# Designing a minibinder against a DUF2384 domain-containing protein

A lone tryptophan, the only one in the target sequence, marked the binding site on this DUF2384 domain-containing protein. It lay beside an asparagine-bearing loop, on a largely helical surface that mixed hydrophobic and charged side chains.

Target sequence: MQRPVAAAAAAENAVITKATLRAADMLDITARTLALVIGVSEATISRMRRQEFLLERGTKPFELAVLFVRLFRSLDAIVGGDETVARAWLKNPNTTLDGTPLEKILTIAGLVDVIAYLDSRRALV

Starting binder, 74 residues: NLFSLSKRSLFNKDFWKELLDFIDARFGDGEEARRRYRRLYRRLRRRRFSDEEILRILFGPGNEKEIREILRAR

The predicted pose of the binder on its target:
């Protein structure tokens, strides 16, 4: 699959697109859930996986994807790369978050709450 | 003020560079990327907490059964 070959902006688009897909895979997040998190269709996720679509800097899906990758970075740092623990945490009800992290990230407010939670814990470890 | 904190963190230029560095290390190919990731991981975990302490920090209160199950499986 060929990607557009262009300026530095296109390279950043490709980096974030790939990181989003890789983070979702490592966290066992479905295409349906990822689509809801970053505000695209499942068809768009499919195109991203086939390297037929890149998230574009300056768009809402790109910004949400950056937040999602930030979430992954914080969680990954806390668990030391242990994907099993990361996946378990995402599915476990959390009193401080007033819900399950995986469900919370489906809204912008919840996504921000989860990132703040993880960033505060990352600073401790 | 969660909204204020998150917006500053998300769009801070230093954070953006840090995120791209993380992506390169975590998802990059080859032994050089793997070495950079291990170094980054050590820096982020400056305090030497046990596995149990890390789980208590991450999961929060009221999760003793889940934490014990995770530790048992290791």
């Amino acid at each position: 699959m060929q990607r557009p070959v262009a300026a530095a902006a296109a390279a950043e688009n490709a980096v974030i697109t790939k990181a989003t897909l890789r983070a979702a895979d490592m966290l066992d997040i479905t295409a349906r859930t990822l689509a809801l998190v970053i505000g695209v269709s499942e068809a768009t996720i499919s195109r991203m996986r086939r390297q037929e679509f890149l998230l574009e800097r300056g768009t809402k899906p790109f910004e949400l994807a950056v937040l999602f990758v930030r979430l992954f970075r914080s969680l990954d740092a806390i668990v030391g790369g242990d994907e099993t623990v990361a996946r378990a945490w995402l599915k476990n009800p959390n009193t401080t978050l007033d819900g399950t992290p995986l469900e919370k990230i489906l809204t912008i407010a919840g996504l921000v709450d989860v990132i703040a939670y993880l960033d505060s814990r990352r600073a401790l470890v | 003020n969660l909204f204020s904190l998150s917006k500053r963190s998300l769009f801070n230029k230093d954070f953006w560079k840090e995120l791209l560095d993380f992506i390169d290390a975590r998802f990059g190919d080859g032994e050089e990327a793997r070495r950079r990731y291990r170094r980054l991981y050590r820096r982020l975990r400056r305090r030497r907490f046990s596995d149990e302490e890390i789980l208590r920090i991450l999961f929060g209160p009221g999760n003793e059964k889940e934490i014990r199950e995770i530790l048992r499986a290791r």

All structures and outcomes described here were predicted by computer, and none was tested in the laboratory.

In the starting model, the binder's second helix laid Trp16, Phe22, Ile23 and Phe27 against the target's helices, while its Arg26 paired with target Asp76. The binder's fourth helix brought Leu58 and Phe59 up to the target's tryptophan, Trp89. In each round, a script made one mutation in the template, meaning the best binder so far, and the variant was compared with that template.

## Round 1: Tyrosine in place of Arg42

With tyrosine in place of Arg42, in the binder's third helix, the modelled interaction became much weaker. Neither side chain made steady contact with the target, but the binder shifted. Its Tyr37 lost a hydrogen bond to target Asp76, and its Arg26 and Tyr41 stopped resting against target Asp76 and Gly80, respectively. The harm therefore seemed indirect, and the template was retained.

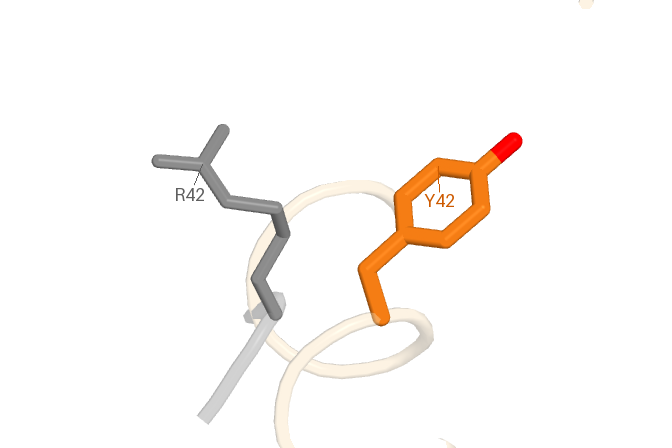
Tyrosine (orange) in place of Arg42 (gray), with the old binder laid onto the new pose and no target residue (blue in other close-ups) near enough to draw. Each close-up shows one of several predicted models, with close polar atoms joined by dashes; some don't hold up in repeat predictions, and the text doesn't count them.

## Round 2: Histidine in place of Phe59

Histidine in place of Phe59, in the fourth helix, sharply reduced predicted binding. The phenylalanine had nestled against target Ala88, Trp89 and Asn92, whereas the variant could not be placed on the target with confidence. A smaller, more polar ring may have been a poor partner for the tryptophan, though there were no reliable new contacts to confirm this. The mutation was dropped.

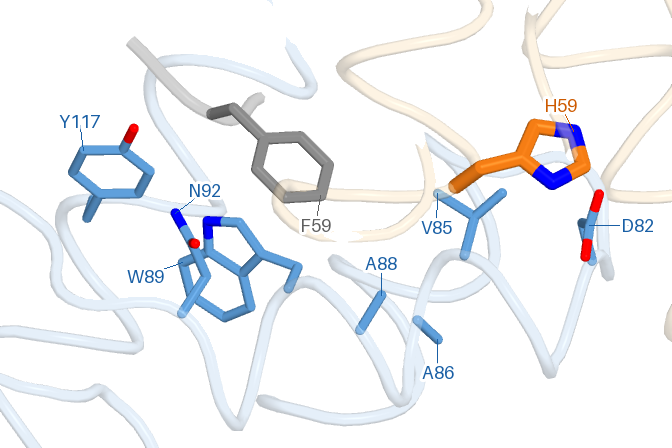
Histidine in place of Phe59, with the variant laid onto the earlier pose, near target Ala88, Trp89, Asn92 and Tyr117.

## Round 3: Lysine in place of Asp51

Lysine in place of Asp51, in the fourth helix, had a positive predicted effect. The aspartate had no steady partner, but the lysine leaned on target Val85. Binder Ile54 also reached target Val79, and the backbone of binder Phe59 gained hydrogen bonds to target Asn94 and Tyr117. Some contacts lapsed, including that of binder Phe59 with target Ala88.

Lysine's long hydrocarbon stem probably suited the valine, and removing a negative charge near target Asp82 may also have helped. This variant became the template.

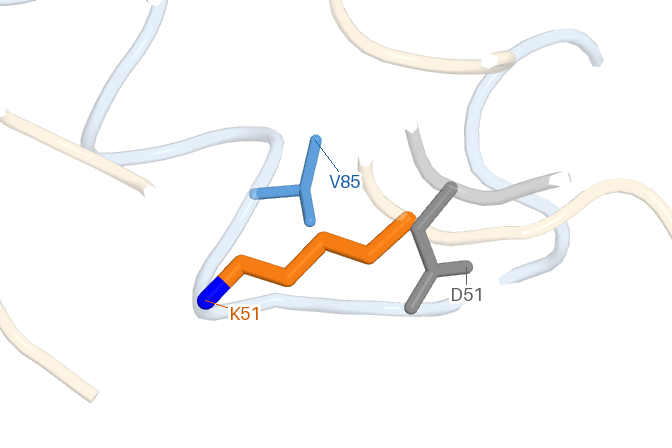
Lysine in place of Asp51 beside target Val85, with the old binder laid onto the new pose.

## Round 4: Tyrosine in place of Arg26

Tyrosine in place of Arg26, in the second helix, was expected to reduce affinity greatly. Like the arginine, it lay against target Met26, Phe72 and Asp76, but the salt bridge to Asp76 became a hydrogen bond from an uncharged side chain. Since the packing partners stayed the same, the missing charge was the likeliest cause. The template kept Arg26.

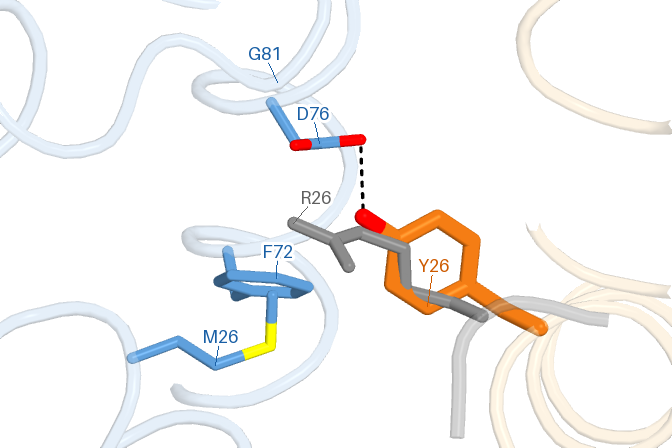
Tyrosine in place of Arg26, with target Met26, Phe72, Asp76 and Gly81.

## Round 5: Tyrosine in place of Arg42

On the template carrying Lys51, tyrosine in place of Arg42 left predicted binding essentially unchanged. This third-helix position again had no steady target contact, although binder Phe22 picked up target Asp76 and binder Arg45 reached target Val125. The contrast with round 1 suggested that the mutation's cost depended on the rest of the binder, perhaps because Lys51 steadied the pose. It was not carried forward.

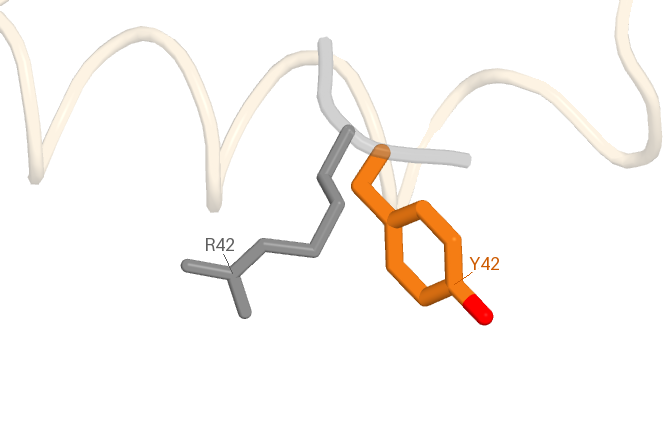
Tyrosine in place of Arg42, with no target residue close enough to draw.

## Round 6: Tyrosine in place of Phe59

The modelled interaction weakened with tyrosine in place of Phe59. The new ring still met target Trp89, but it lay against target Asn94 instead of Asn92, and the backbone hydrogen bond to Asn94 disappeared. Binder Phe49 and Ile57 also let go of target Val125 and Leu124, respectively. Accommodating the added hydroxyl may have nudged the fourth helix, and Phe59 stayed.

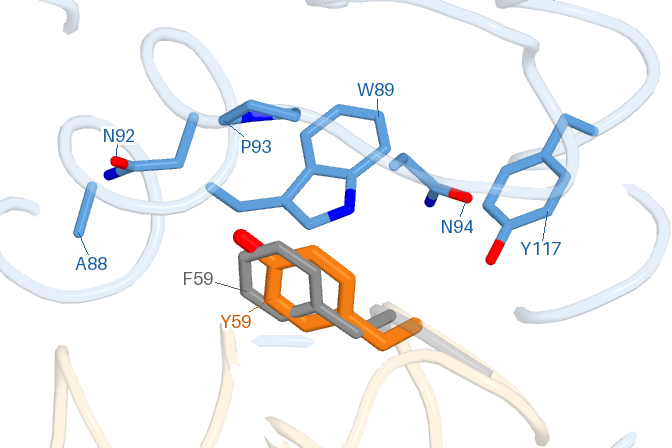
Tyrosine in place of Phe59, with target Trp89, Asn92, Asn94 and Tyr117.

## Round 7: Tryptophan in place of Phe27

Tryptophan in place of Phe27, in the second helix, had a roughly neutral predicted effect. Either ring sat among target Ala19, Arg22, Ala23, Met26 and Phe72, with a backbone hydrogen bond to Arg22. The pocket apparently had room for a larger aromatic group but offered it no new partner. The template did not change.

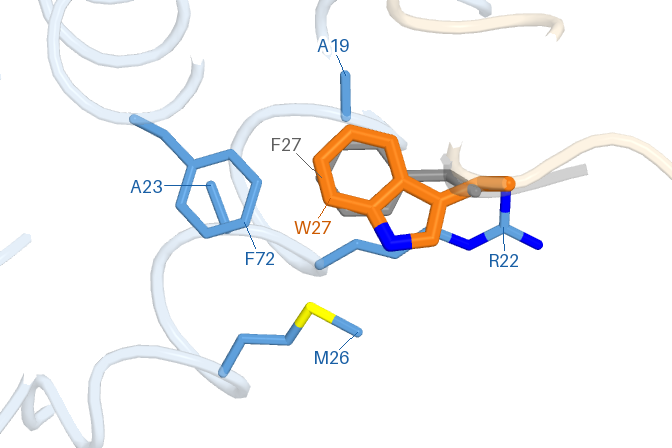
Tryptophan in place of Phe27, with target Ala19, Arg22, Ala23, Met26 and Phe72.

## Round 8: Glutamine in place of Phe59

For glutamine in place of Phe59, the predicted effect was strongly negative. Glutamine still touched target Trp89 and formed hydrogen bonds to target Asn94 and the Pro93 backbone. However, it gave up the packing against target Asn92 and its own backbone bonds to target Asn94 and Tyr117. Together with the histidine and tyrosine variants, this implied that polar groups were a poor substitute for a plain hydrophobic ring here. The mutation was discarded.

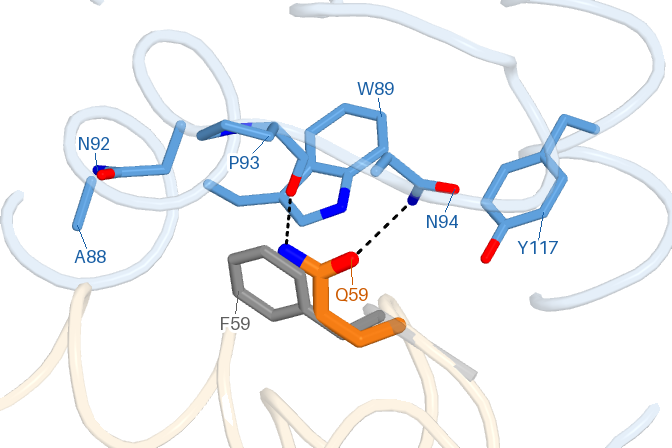
Glutamine in place of Phe59, with target Trp89, Asn92, Pro93, Asn94 and Tyr117.

## Round 9: Valine in place of Trp16

Predicted binding was reduced by valine in place of Trp16, in the second helix. The tryptophan had covered target Ile16, Phe62 and Val66, while valine made no lasting contact, presumably because it was too short to reach this hydrophobic patch. New contacts from binder Phe11 to target Glu63 and binder Leu20 to target Val15 did not compensate, so Trp16 remained.

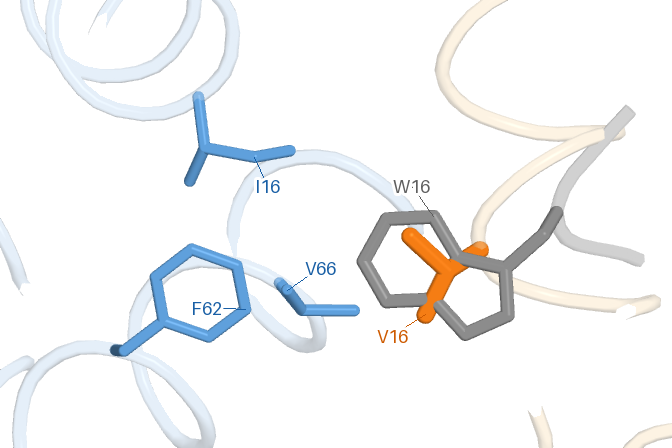
Valine in place of Trp16, with target Ile16, Phe62 and Val66.

## Round 10: Glutamate in place of Lys51

Glutamate in place of Lys51 made the modelled interaction weaker. The fourth-helix position lost its contact with target Val85 and now held a negative charge close to target Asp82. Repulsion was a plausible explanation, consistent with the original aspartate also faring worse than lysine. The template kept Lys51.

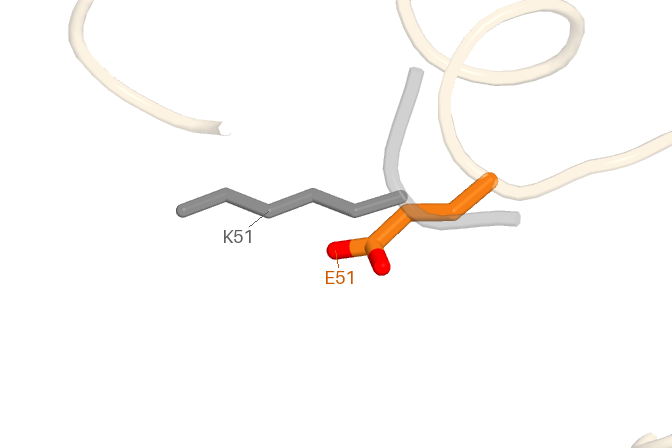
Glutamate in place of Lys51, with the old binder laid onto the new pose and no target residue near enough to draw.

## Round 11: Methionine in place of Leu5

Methionine in place of Leu5, in the first helix, was expected to leave affinity about the same. Leucine had rested on target Val112 and Ala116, and methionine found no steady partner. Losing that packing at no clear cost suggested that it contributed little. The mutation was not adopted.

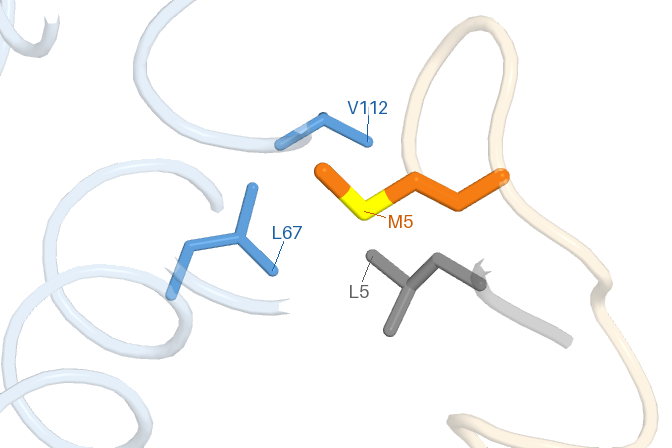
Methionine in place of Leu5 near target Leu67 and Val112, with the old binder laid onto the new pose.

## Round 12: Arginine in place of Tyr41

With arginine in place of Tyr41, in the third helix, predicted binding improved. Tyrosine had lain across target Asp76, Ala77 and Gly80 and hydrogen-bonded to Asp76. Arginine kept the contact with Gly80 and bonded to its backbone, while binder Arg26 gained a salt bridge to target Glu83.

A flexible, positively charged hydrogen-bond donor probably suited this glycine loop, with its accessible backbone and acidic neighbours. The variant, carrying Arg41 and Lys51, became the template.

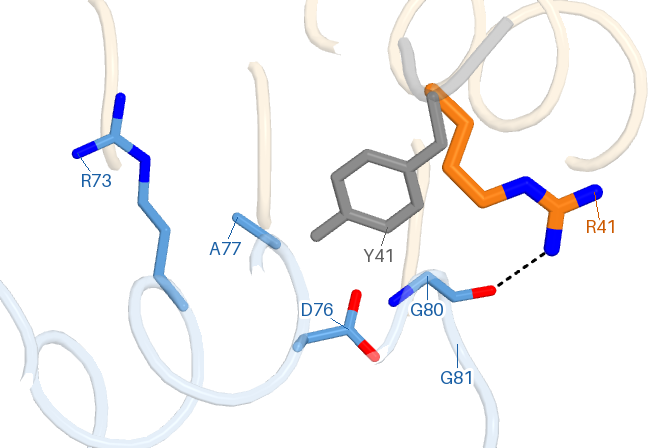
Arginine in place of Tyr41, with target Arg73, Asp76, Ala77, Gly80 and Gly81.

## Round 13: Glutamate in place of Ala73

Glutamate in place of Ala73 made little difference to predicted binding. Neither residue engaged the target from this loop at the binder's C-terminal end, so the added charge presumably had nothing to act on. Ala73 was retained.

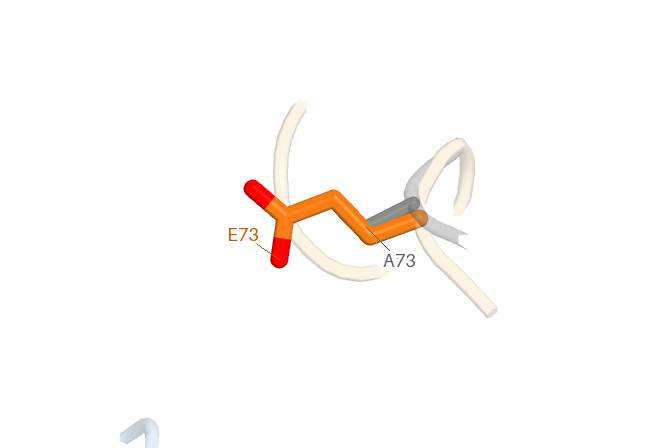
Glutamate in place of Ala73, with no target residue close enough to draw.

## Round 14: Lysine in place of Asn63

Lysine in place of Asn63, in the loop after the fourth helix, had a negative predicted effect. Asparagine had hydrogen-bonded to target Thr95, including its backbone, whereas lysine turned to target Asn92 and the Pro93 backbone. Backbone bonds from binder Phe59 to target Asn94 and from binder Pro61 to target Thr95 were lost, although binder Lys51 gained a salt bridge to target Asp82. The short amide seemed better at keeping the two loops aligned, and it stayed.

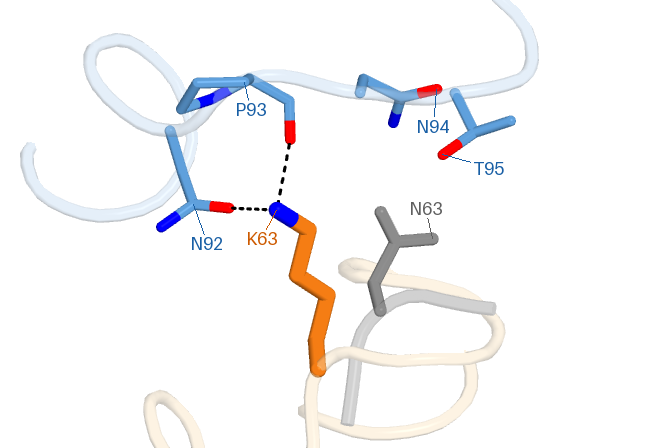
Lysine in place of Asn63, with target Asn92, Pro93, Asn94 and Thr95.

## Round 15: Tyrosine in place of Arg26

On the template carrying Arg41, tyrosine in place of Arg26 made the modelled interaction far weaker. Packing against target Met26, Phe72 and Asp76 survived, but salt bridges to target Asp76 and Glu83 gave way to a hydrogen bond with Asp76. Binder Tyr37 also lost its bond to that aspartate. As in round 4, the result pointed to a need for positive charge, and the mutation was rejected.

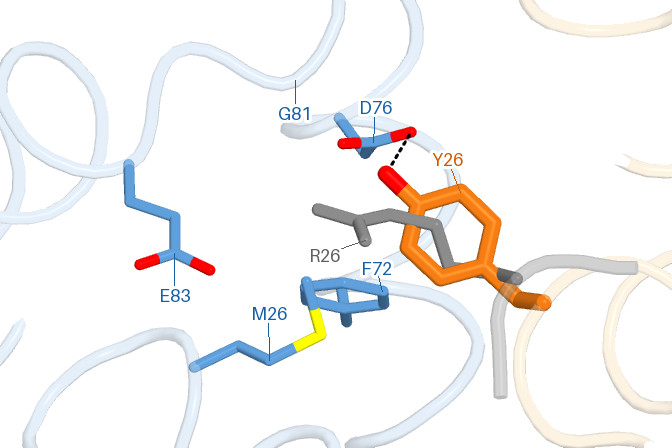
Tyrosine in place of Arg26, with target Met26, Phe72, Asp76 and Glu83.

## Round 16: Tyrosine in place of Leu19

Predicted binding held about level with tyrosine in place of Leu19, in the second helix. Leucine had only grazed the target, while tyrosine pressed against target Ile16, Val66, Val69 and Arg70 and bonded to the Val66 backbone. Meanwhile, binder Phe15 lost target Val66 and binder Trp16 lost target Phe62. The larger ring may have gained its contacts at its neighbours' expense. The template kept Leu19.

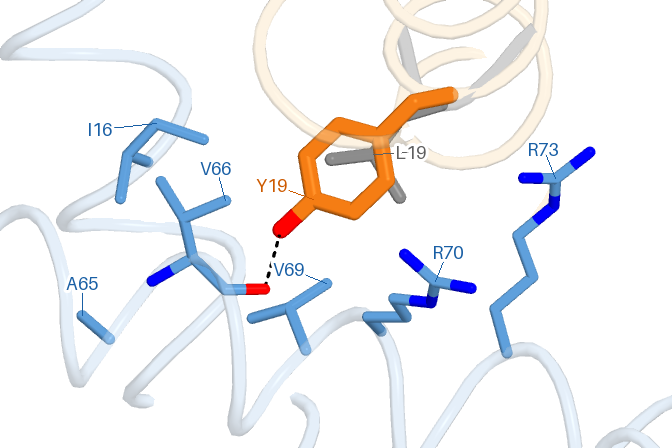
Tyrosine in place of Leu19, with target Ile16, Val66, Val69 and Arg70.

## Round 17: Leucine in place of Ile54

Leucine in place of Ile54, in the fourth helix, left the modelled interaction about as strong as before. It kept the contact with target Val79 but lost target Ile78, while binder Leu58 also reached Val79. Exchanging similar hydrophobic side chains seemed merely to redistribute the packing, and the mutation was set aside.

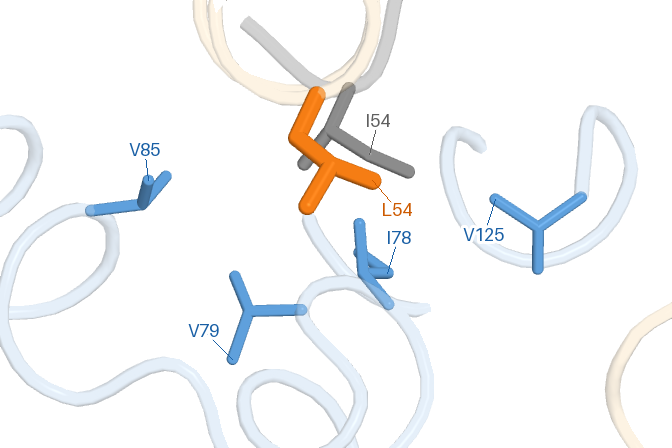
Leucine in place of Ile54, with target Ile78, Val79, Val85 and Val125.

## Round 18: Glutamate in place of Asp21

The predicted effect of glutamate in place of Asp21 was negligible. This second-helix position kept its charge and had no steady target contact in either form. Binder Glu66 came away from target Pro93, apparently at little cost. The template stayed as it was.

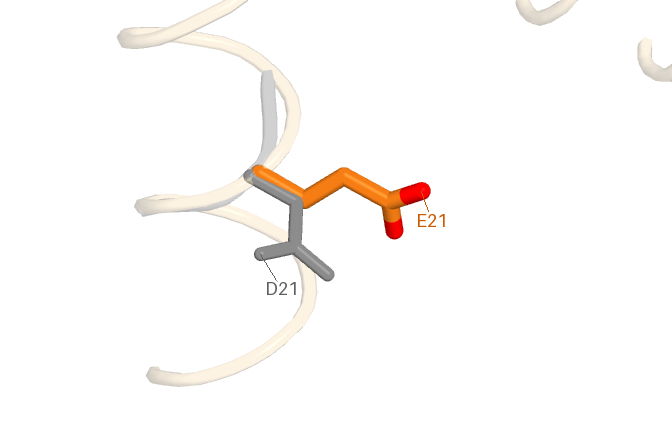
Glutamate in place of Asp21, with no target residue close enough to draw.

## Round 19: Lysine in place of Arg56

Lysine in place of Arg56, in the fourth helix, was not expected to alter affinity appreciably. Each side chain was positively charged and only brushed target Arg121, so there was probably little to gain or lose. Arg56 was kept.

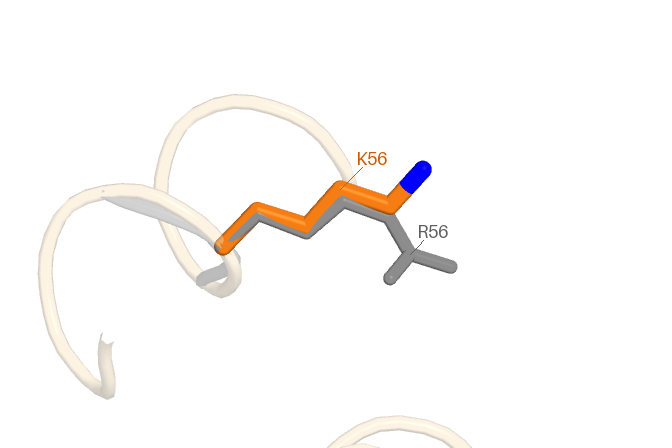
Lysine in place of Arg56, with no target residue close enough to draw.

## The final design and what the target favored

The best design was the template from round 12, with arginine in place of Tyr41 and lysine in place of Asp51. Its predicted binding was greatly improved over the start, and its interface was modelled with confidence.

Final binder: NLFSLSKRSLFNKDFWKELLDFIDARFGDGEEARRRYRRLRRRLRRRRFSKEEILRILFGPGNEKEIREILRAR

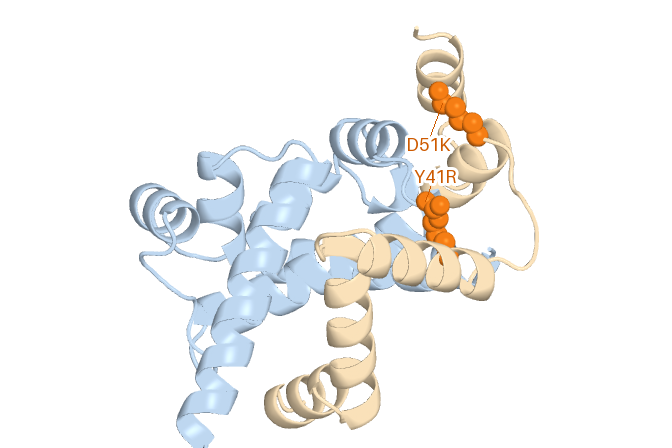
The final complex, with the target in pale blue, the binder in pale orange and the side chains that differ from the start as orange spheres.

The predictions favored hydrophobic anchors on the binder's second and fourth helices. Binder position 59 did best with phenylalanine against target Trp89, and position 16 with a large ring spanning target Ile16, Phe62 and Val66. Position 27 accepted phenylalanine or tryptophan, position 19 leucine or tyrosine, and position 54 isoleucine or leucine. Binder Phe22, Ile23, Ile57 and Leu58 also lined the interface but were never varied.

Around the target's acidic stretch of Asp76, Asp82 and Glu83, the predictions favored positive side chains on the binder: Arg26 for salt bridges, Arg41 for the backbone of target Gly80, and Lys51 against target Val85. Beside target Thr95, they preferred the short amide of binder Asn63 to lysine.

The models argued against polar groups at binder position 59, a small residue at 16, loss of charge at 26 and an acid at 51. Mutations at positions that stayed out of contact brought no predicted gain, and new hydrogen bonds did not make up for displacing an aromatic anchor or a salt bridge.